Binder swaps against a GlxA family transcriptional regulator

The target is a GlxA family transcriptional regulator from Pseudomonas aeruginosa.

Target sequence: MARRYPQCRFIGQRSYLQADGLYTTGSLGGCFDALLEIIARERGDRFSQLCATHLLVADAQRLSPILPGRRNHRDESILALQDWIEANHAEPLGLERMAAQAGLALRTLKRRFGAATGLSPIRYLQQVRVDRAKKLLLATPLSIREIAYEVGYENVSFFVRLFRKEAGDTPSHWRGRVRGPER

Starting minibinder sequence: NILVPDMGLNPKQKEELKEVLLSVFALLAEDYKEKGPKIKPMKLRIVIIDKNGRIAEVLEYDDADYHHQ

Modelled complex:
């Protein structure tokens, strides 16, 4: 029951959350799609496409909510580390760099990160990178090789296997299915 | 009117979202200044909700603020 803001629930109907077929936690894509639809209606398609380009540049690398279910905890040091991992995911991040960033001994990092997030730090990084790859697949014409590099993998075959494990489909096929035809 | 629920963004990303949305408002304002009296003025209200379901931010845009400029 949406006691707080019932009128707002009416405006945020599910059609905006599914406009591009993208599965996202937090519905950022749905928010932008709703905004662009309103702008197209009021100011025309050409101007809406201009705004979409502006939003796309901003969204592709900066604004994607990353693993929000893994941030529902109260360990502020781990939350700060998660922020840092998300901001630096394309870099070669090993456990020693993560521990140094958090100001924790390696054993303490593994224990507290696991307790807070349910994932090892390396598994968290992998899931962050796959989530970012999904955004690039939808938002850009980059090749699979280029996307692998952009999210921190030089070995494309490894990236493809990881993506398939995490997303249930190869990056190329996932892009075709989710992005859809250009009707 | 657009409701933006809590999306698990960190504080830096929340500020960047606000900046992006405000930059779209700037684009709307420039477009309205160019087209002016030929188009119907629009209003837009974006409400950002925190983890507890409470209003964290309200971003408002109104073409009328740019009618005379």
């Amino acid at each position: 029951m949406a006691r707080r803001y019932p009128q707002c629930r009416f405006i945020g109907q599910r059609s905006y959350l599914q406009a591009d077929g993208l599965y996202t936690t937090g519905s950022l894509g749905g928010c932008f799609d709703a905004l662009l639809e309103i702008i197209a209606r009021e100011r025309g398609d050409r101007f809406s496409q201009l705004c979409a380009t502006h939003l796309l540049v901003a969204d592709a690398q900066r604004l994607s909510p990353i693993l929000p279910g893994r941030r529902n905890h109260r360990d502020e040091s781990i939350l700060a580390l998660q922020d840092w991992i998300e901001a630096n995911h394309a870099e070669p991040l090993g456990l020693e760099r993560m521990a140094a960033q958090a100001g924790l001994a390696l054993r303490t990092l593994k224990r507290r990160f696991g307790a807070a997030t349910g994932l090892s730090p390396i598994r968290y990084l992998q899931q962050v990178r796959v989530d970012r790859a999904k955004k690039l697949l939808l938002a850009t014409p980059l090749s699979i090789r280029e996307i692998a590099y952009e999210v921190g993998y030089e070995n494309v075959s490894f990236f493809v296997r990881l993506f398939r494990k995490e997303a249930g489909d190869t990056p190329s096929h996932w892009r075709g299915r989710v992005r859809g035809p250009e009707r | 009117n657009i409701l933006v629920p809590d999306m698990g963004l960190n504080p830096k990303q929340k500020e960047e979202l606000k900046e992006v949305l405000l930059s779209v408002f700037a684009l709307l304002a420039e477009d309205y200044k160019e087209k002016g009296p030929k188009i119907k003025p629009m209003k837009l209200r974006i409400v950002i909700i925190d983890k507890n379901g409470r209003i964290a931010e309200v971003l408002e845009y109104d073409d009328a603020d740019y009618h005379h400029q």

All structures and outcomes here are computed predictions, judged where the two proteins meet, and none is a measurement.

Would changing the binder's leucine 9 to glutamine and aspartate 63 to serine give a firmer predicted hold than the starting design, our first reference? No, a looser one. Both are loop positions. Leu9 has no lasting contact, but Asp63 forms a salt bridge with target Arg43, which neutral serine cannot preserve. The candidate cannot be placed reliably on the target, so blaming that lost charge is only an inference.

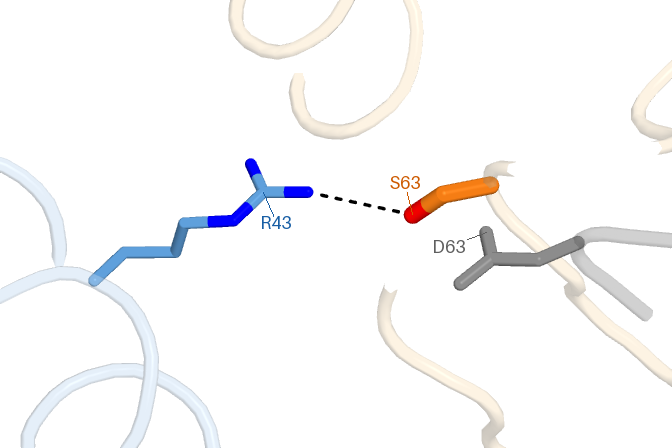
Binder aspartate 63 to serine near target Arg43, with the old side chain gray, the new one orange and target residues blue. Each close-up shows one of several predicted models, with close polar atoms joined by dashes; a bond that most other predictions lack is treated as absent in the text.

How do leucine 17 to lysine and lysine 35 to leucine alter the modelled interaction? They diminish it greatly, leaving no trustworthy bound arrangement. In the binder's helix, Leu17 rests against target Leu28, Phe32 and Leu63, while Lys35 only grazes target Arg43. Putting a charge into that oily patch is the likelier problem, though the swaps are not tested separately.

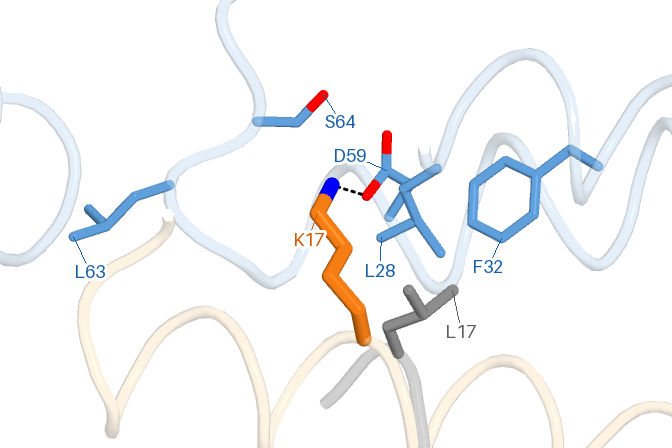
Binder leucine 17 to lysine, with target Leu28, Phe32 and Leu63.

What would you expect from isoleucine 49 to methionine with aspartate 63 to tyrosine? Expect weaker binding. Binder Ile49, in the second strand, makes no consistent contact, whereas tyrosine removes the charge that pairs Asp63 with target Arg43. Again the placement is uncertain, but two different neutral replacements now hint that this acid matters.

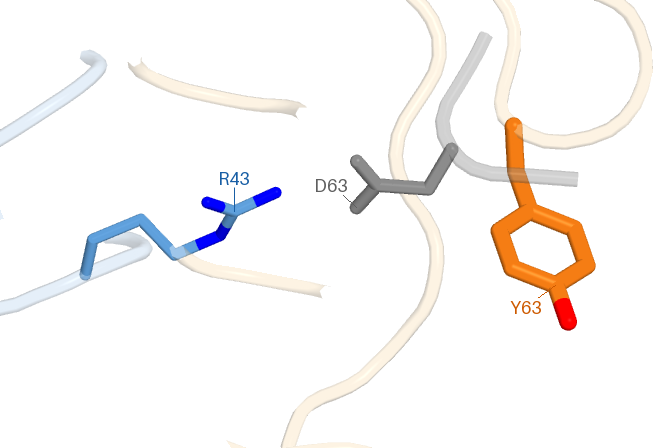
Binder aspartate 63 to tyrosine near target Arg43, with the candidate overlaid on the earlier pose.

Would asparagine 1 to glutamine, proline 5 to glutamine and tyrosine 32 to phenylalanine disrupt predicted binding? No, they enhance it, and all three carry forward into a new reference. Positions 1 and 5, in the binder's first strand, previously only brush the target. Now Gln1 makes backbone hydrogen bonds with target Gly21 and Tyr23 and touches Leu22, while Gln5 pairs with the backbone of target Thr25. Proline lacks an amide hydrogen, so removing it plausibly helps the strands pair. Helix position 32 stays peripheral.

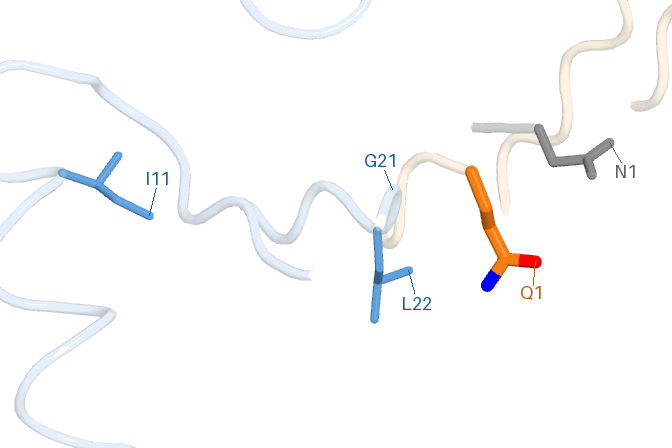
Binder asparagine 1 to glutamine, with target Ile11, Gly21 and Leu22.

Where does isoleucine 2 to valine with methionine 42 to valine belong: stronger, weaker or unchanged predicted binding? Weaker. The binder's strand residue Ile2 reaches target Tyr23, Ala34, Leu35 and Ile38, but valine keeps only Ala34. In a binder loop, Met42 lies along target Glu42 and Arg43, and valine loses the latter. Shorter side chains appear to cover less surface.

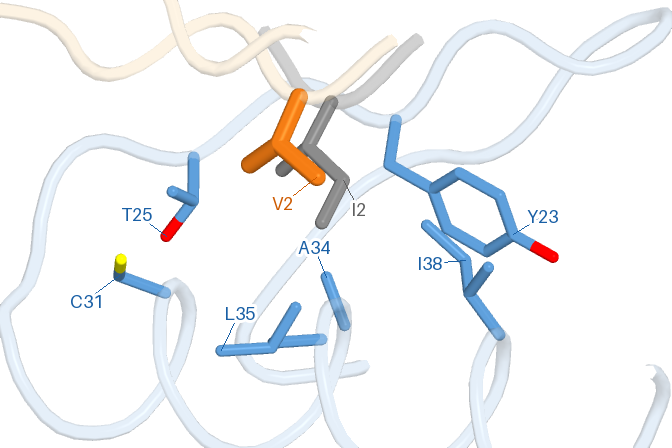
Binder isoleucine 2 to valine, with target Tyr23, Ala34, Leu35 and Ile38.

If isoleucine 2 to valine comes instead with aspartate 6 to glutamate, is the modelled hold firmer? No, about as firm as before, so the reference stays. Binder Val2 again gives up nonpolar contacts, but loop residue Glu6 gains backbone pairing with target Thr25, which Asp6 lacks here. That may compensate, or the previous loss may owe more to replacing Met42.

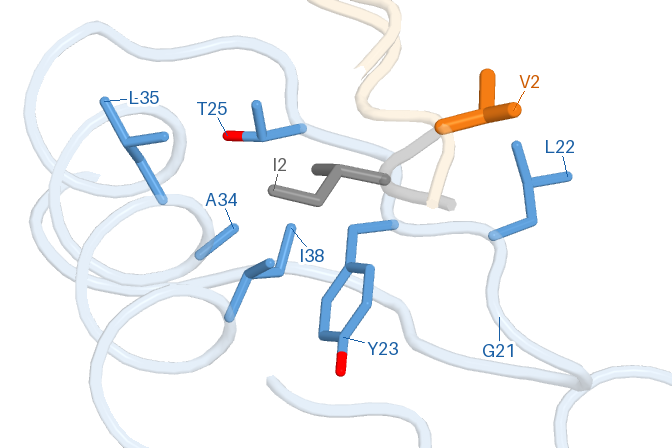
Binder isoleucine 2 to valine, with target Gly21, Leu22, Tyr23 and Ile38.

What do leucine 9 to valine and lysine 35 to arginine do to the predicted interaction? They enhance it, and this candidate becomes the reference. Binder loop position 9 remains marginal. In the helix, Arg35 hydrogen bonds to the backbone of target Arg43, which lysine only skims, perhaps thanks to arginine's longer reach. The binder also repositions, with Ile2 taking over from Gln1 in pairing with target Gly21, so the gain cannot be assigned to one bond.

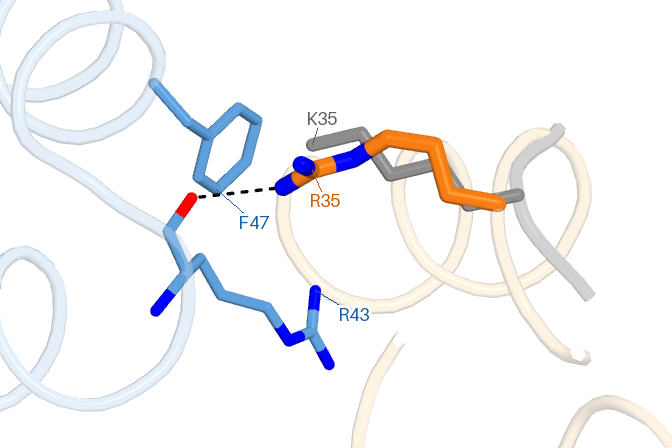
Binder lysine 35 to arginine, with target Arg43 and Phe47 and the old binder overlaid on the new pose.

What should we expect from aspartate 6 to glutamate, aspartate 31 to serine and isoleucine 39 to alanine? Probably weaker binding. In the binder's helix, Ser31 offers target Arg43 a hydrogen bond in place of a salt bridge. Loop residue Ala39 no longer reaches that arginine, and binder Arg35 loses its bond there too. Glu6 drops the pairing with target Thr25 that Asp6 has in this reference. The thinning of contacts around target Arg43 is a plausible cause.

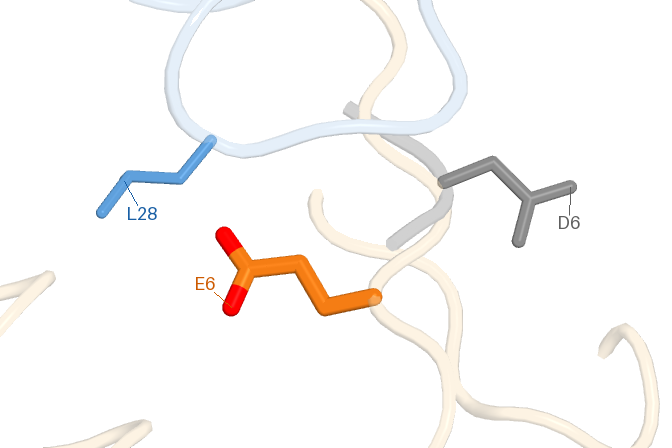
Binder aspartate 6 to glutamate near target Leu28, with the old binder overlaid on the new pose.

Would glutamate 16 to isoleucine and isoleucine 55 to tyrosine disrupt binding? Yes, according to the prediction. Binder helix residue Ile16 sits more snugly against target Arg62 and Leu63 than glutamate does. However, Tyr55 loses the loop's contacts with target Trp174 and Arg177, and the binder moves, shedding first-strand contacts. A local gain in nonpolar contact does not guarantee a better whole.

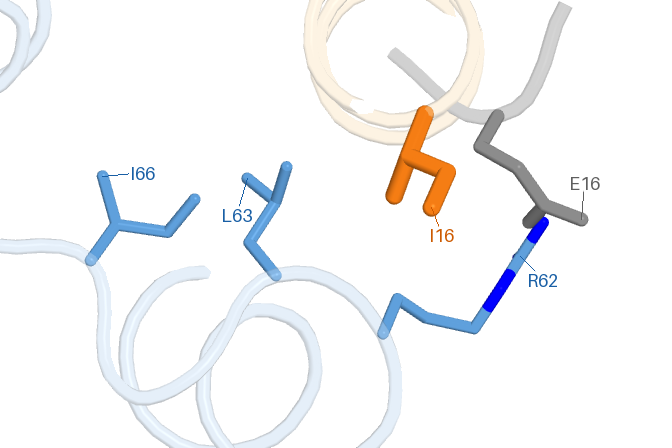
Binder glutamate 16 to isoleucine, with target Arg62, Leu63 and Ile66.

Is the predicted result of valine 4 to isoleucine, leucine 28 to phenylalanine and arginine 54 to glutamine stronger, weaker or unchanged? Weaker. Binder Ile4 keeps its strand pairing and adds contact with target Leu22. In the helix, Phe28 retains target Ile39 and Phe47 but no longer nestles against Arg43, and binder Val24 loses target Leu35, suggesting the ring fits awkwardly. Loop residue Gln54 also loses touch with target Gly168.

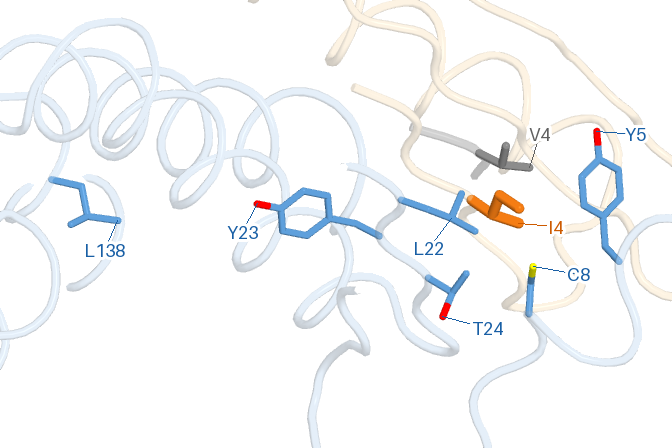
Binder valine 4 to isoleucine, with target Leu22, Tyr23 and Thr24.

With leucine 27 to arginine and asparagine 52 to aspartate, would the modelled binder hold on more firmly? No, less firmly. Its helix residue Leu27 lies against target Cys51 and His54. Arginine hydrogen bonds to His54 but leaves Cys51, and neighboring binder Leu28 loses target Phe47. A long, charged side chain may unsettle this patch. Binder loop position 52 has little contact to lose.

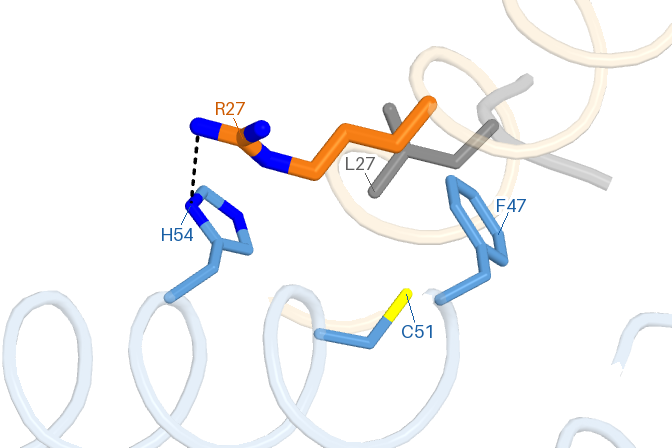
Binder leucine 27 to arginine, with target Phe47, Cys51 and His54.

How do arginine 35 to valine and arginine 54 to methionine change the computed interaction? They diminish it. Valine's side chain cannot donate the hydrogen bond that binder Arg35 sends from the helix to the backbone of target Arg43. Loop residue Met54 also loses contact with target Gly168. The result fits a useful role for Arg35 without isolating it.

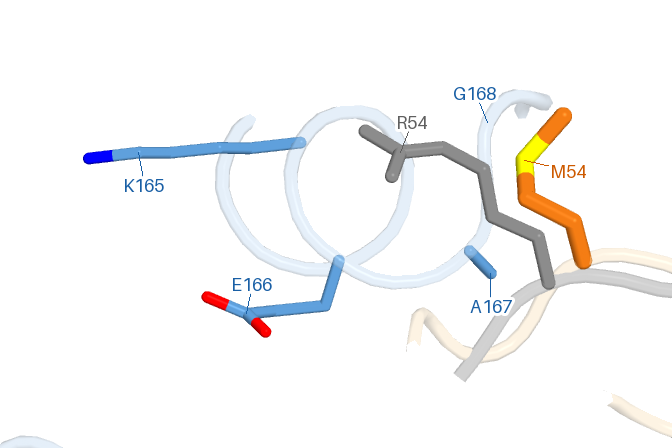
Binder arginine 54 to methionine, with target Lys165, Glu166, Ala167 and Gly168.

What would you predict for leucine 21 to tyrosine with arginine 45 to lysine? Weaker binding, most likely. From the binder's helix, Tyr21 reaches target Cys31 and Leu35 better than leucine does. But in the second strand, Lys45 loses arginine's hydrogen bonds to the backbone of target Arg177 and Val178, and binder Glu19 loses its salt bridge with target Arg62. Keeping a charge need not keep the bonds.

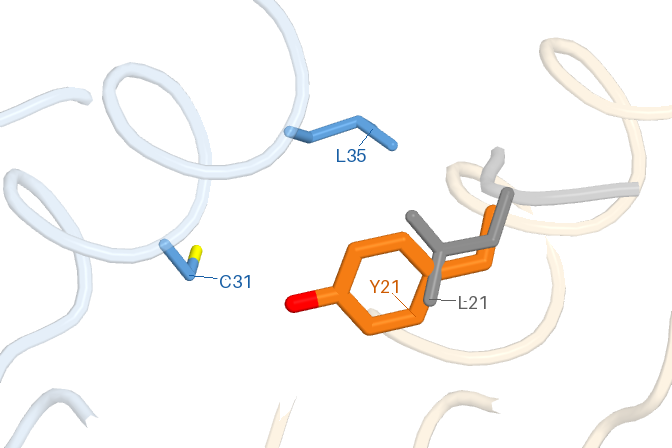
Binder leucine 21 to tyrosine, with target Cys31 and Leu35.

Would glutamine 5 to valine and phenylalanine 32 to tyrosine disrupt modelled binding? No, they enhance it, and both enter the reference. Binder Val5 keeps contact with target Thr25 and Cys31, although glutamine's hydrogen bond to the Ser27 backbone goes. Valine favors strands and may suit this nonpolar spot. Restored Tyr32 still only skims target Arg43, so the contacts explain little of the gain.

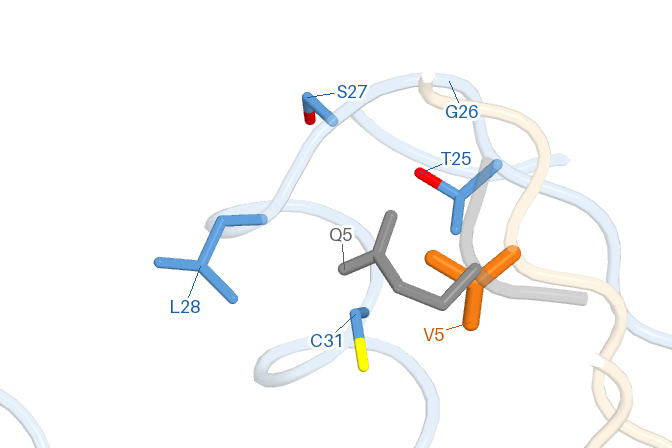
Binder glutamine 5 to valine, with target Thr25, Ser27 and Cys31.

Which bin takes valine 5 to proline with leucine 28 to methionine: stronger, weaker or no change? Much weaker, as predicted binding goes. Binder Pro5 trades target Cys31 for Gly26, and the binder resettles, losing Ile2's backbone pairing with target Gly21. Met28 keeps target Phe47 but no longer rests against Ile39 or Arg43. Both the strand and the helix seem to suffer.

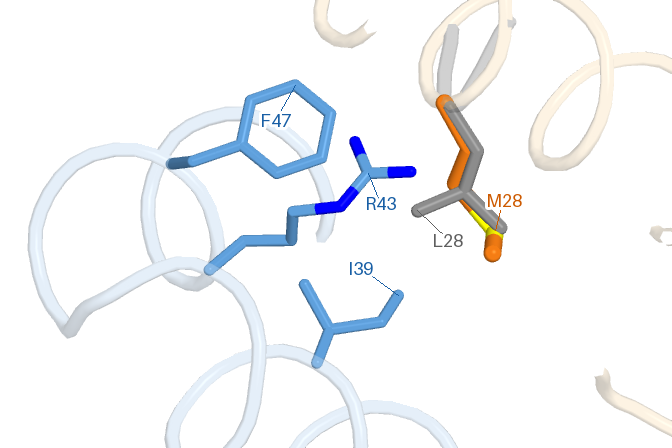
Binder leucine 28 to methionine, with target Ile39, Arg43 and Phe47 and the old binder overlaid on the new pose.

Would glutamate 16 to tyrosine and aspartate 31 to leucine tighten the predicted hold? No, they loosen it. In this reference, these binder helix acids form salt bridges with target Arg62 and Arg43, respectively. Tyr16 instead hydrogen bonds to target Asp59 and touches Leu63 and Ser64, while Leu31 leans on target Arg43 and Phe47. The new contacts apparently do not repay the lost charge pairs.

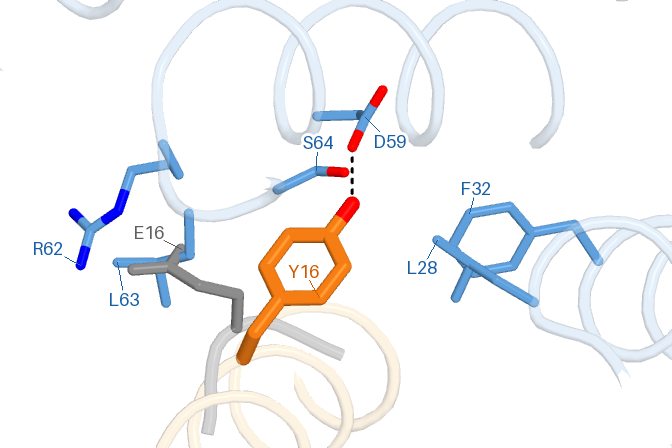
Binder glutamate 16 to tyrosine, with target Asp59, Arg62, Leu63 and Ser64.

What happens to the modelled interaction with leucine 3 to histidine and tyrosine 61 to phenylalanine? It is sharply diminished. Binder Leu3 sits among target Tyr23, Ala34 and Leu35. Histidine instead meets target Leu22 and Thr24 and pairs with the backbone of Tyr23 and Thr25, suggesting the strand slips to keep a polar ring out of a greasy site. Position 61, in the binder's third strand, loses only a faint contact with target Arg43.

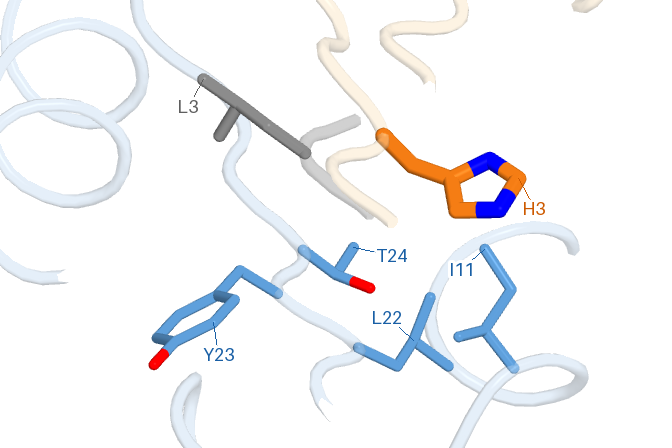
Binder leucine 3 to histidine, with target Leu22, Tyr23 and Thr24 and the old binder overlaid on the new pose.

What would you expect from lysine 12 to leucine with leucine 27 to histidine? Expect roughly unchanged binding, so the reference stays. In the binder's helix, His27 keeps target His54 but gives up Leu50 and Cys51, while Leu12 gains a contact with target Ile66 that lysine lacks. The two effects may cancel.

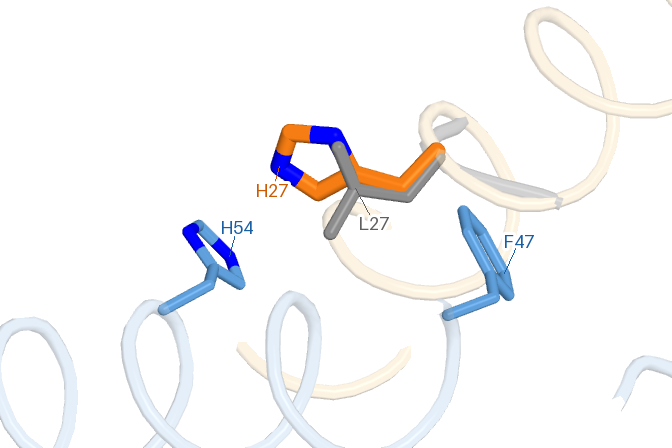
Binder leucine 27 to histidine, with target Phe47 and His54 and the old binder overlaid on the new pose.

The best design overall is the reference that introduces Val5. It differs from the start by asparagine 1 to glutamine, proline 5 to valine, leucine 9 to valine and lysine 35 to arginine. Its predicted binding is far better than the start's, and its interface is modelled with confidence.

Final sequence: QILVVDMGVNPKQKEELKEVLLSVFALLAEDYKERGPKIKPMKLRIVIIDKNGRIAEVLEYDDADYHHQ

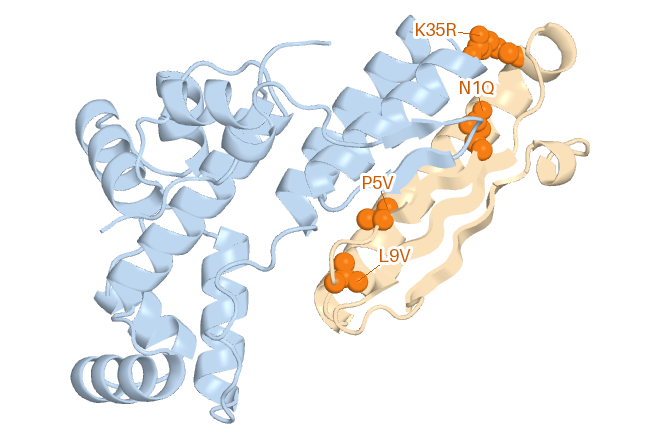
The final complex, with the target pale blue, the binder pale orange and side chains that differ from the start as orange spheres.

The predictions favor a first binder strand that pairs its backbone with target Gly21, Tyr23 and Thr25, with nonpolar Leu3 and Val5 facing target Ala34, Leu35 and Cys31. Along the binder's helix, they favor aliphatic Val20, Val24, Leu27 and Leu28 against the target's helices, with Ser23 hydrogen bonding to target His54. Around target Arg43, they favor binder acids at 31 and 63, arginine at 35, and side chains as long as Ile39 and Met42. Binder Glu16 supplies an acid for target Arg62.

Because the swaps come in groups, each warning is an inference. The predictions argue against proline at binder position 5, histidine at 3, lysine at 17, arginine at 27, phenylalanine or methionine at 28, and trading away the acids that face the target's arginines.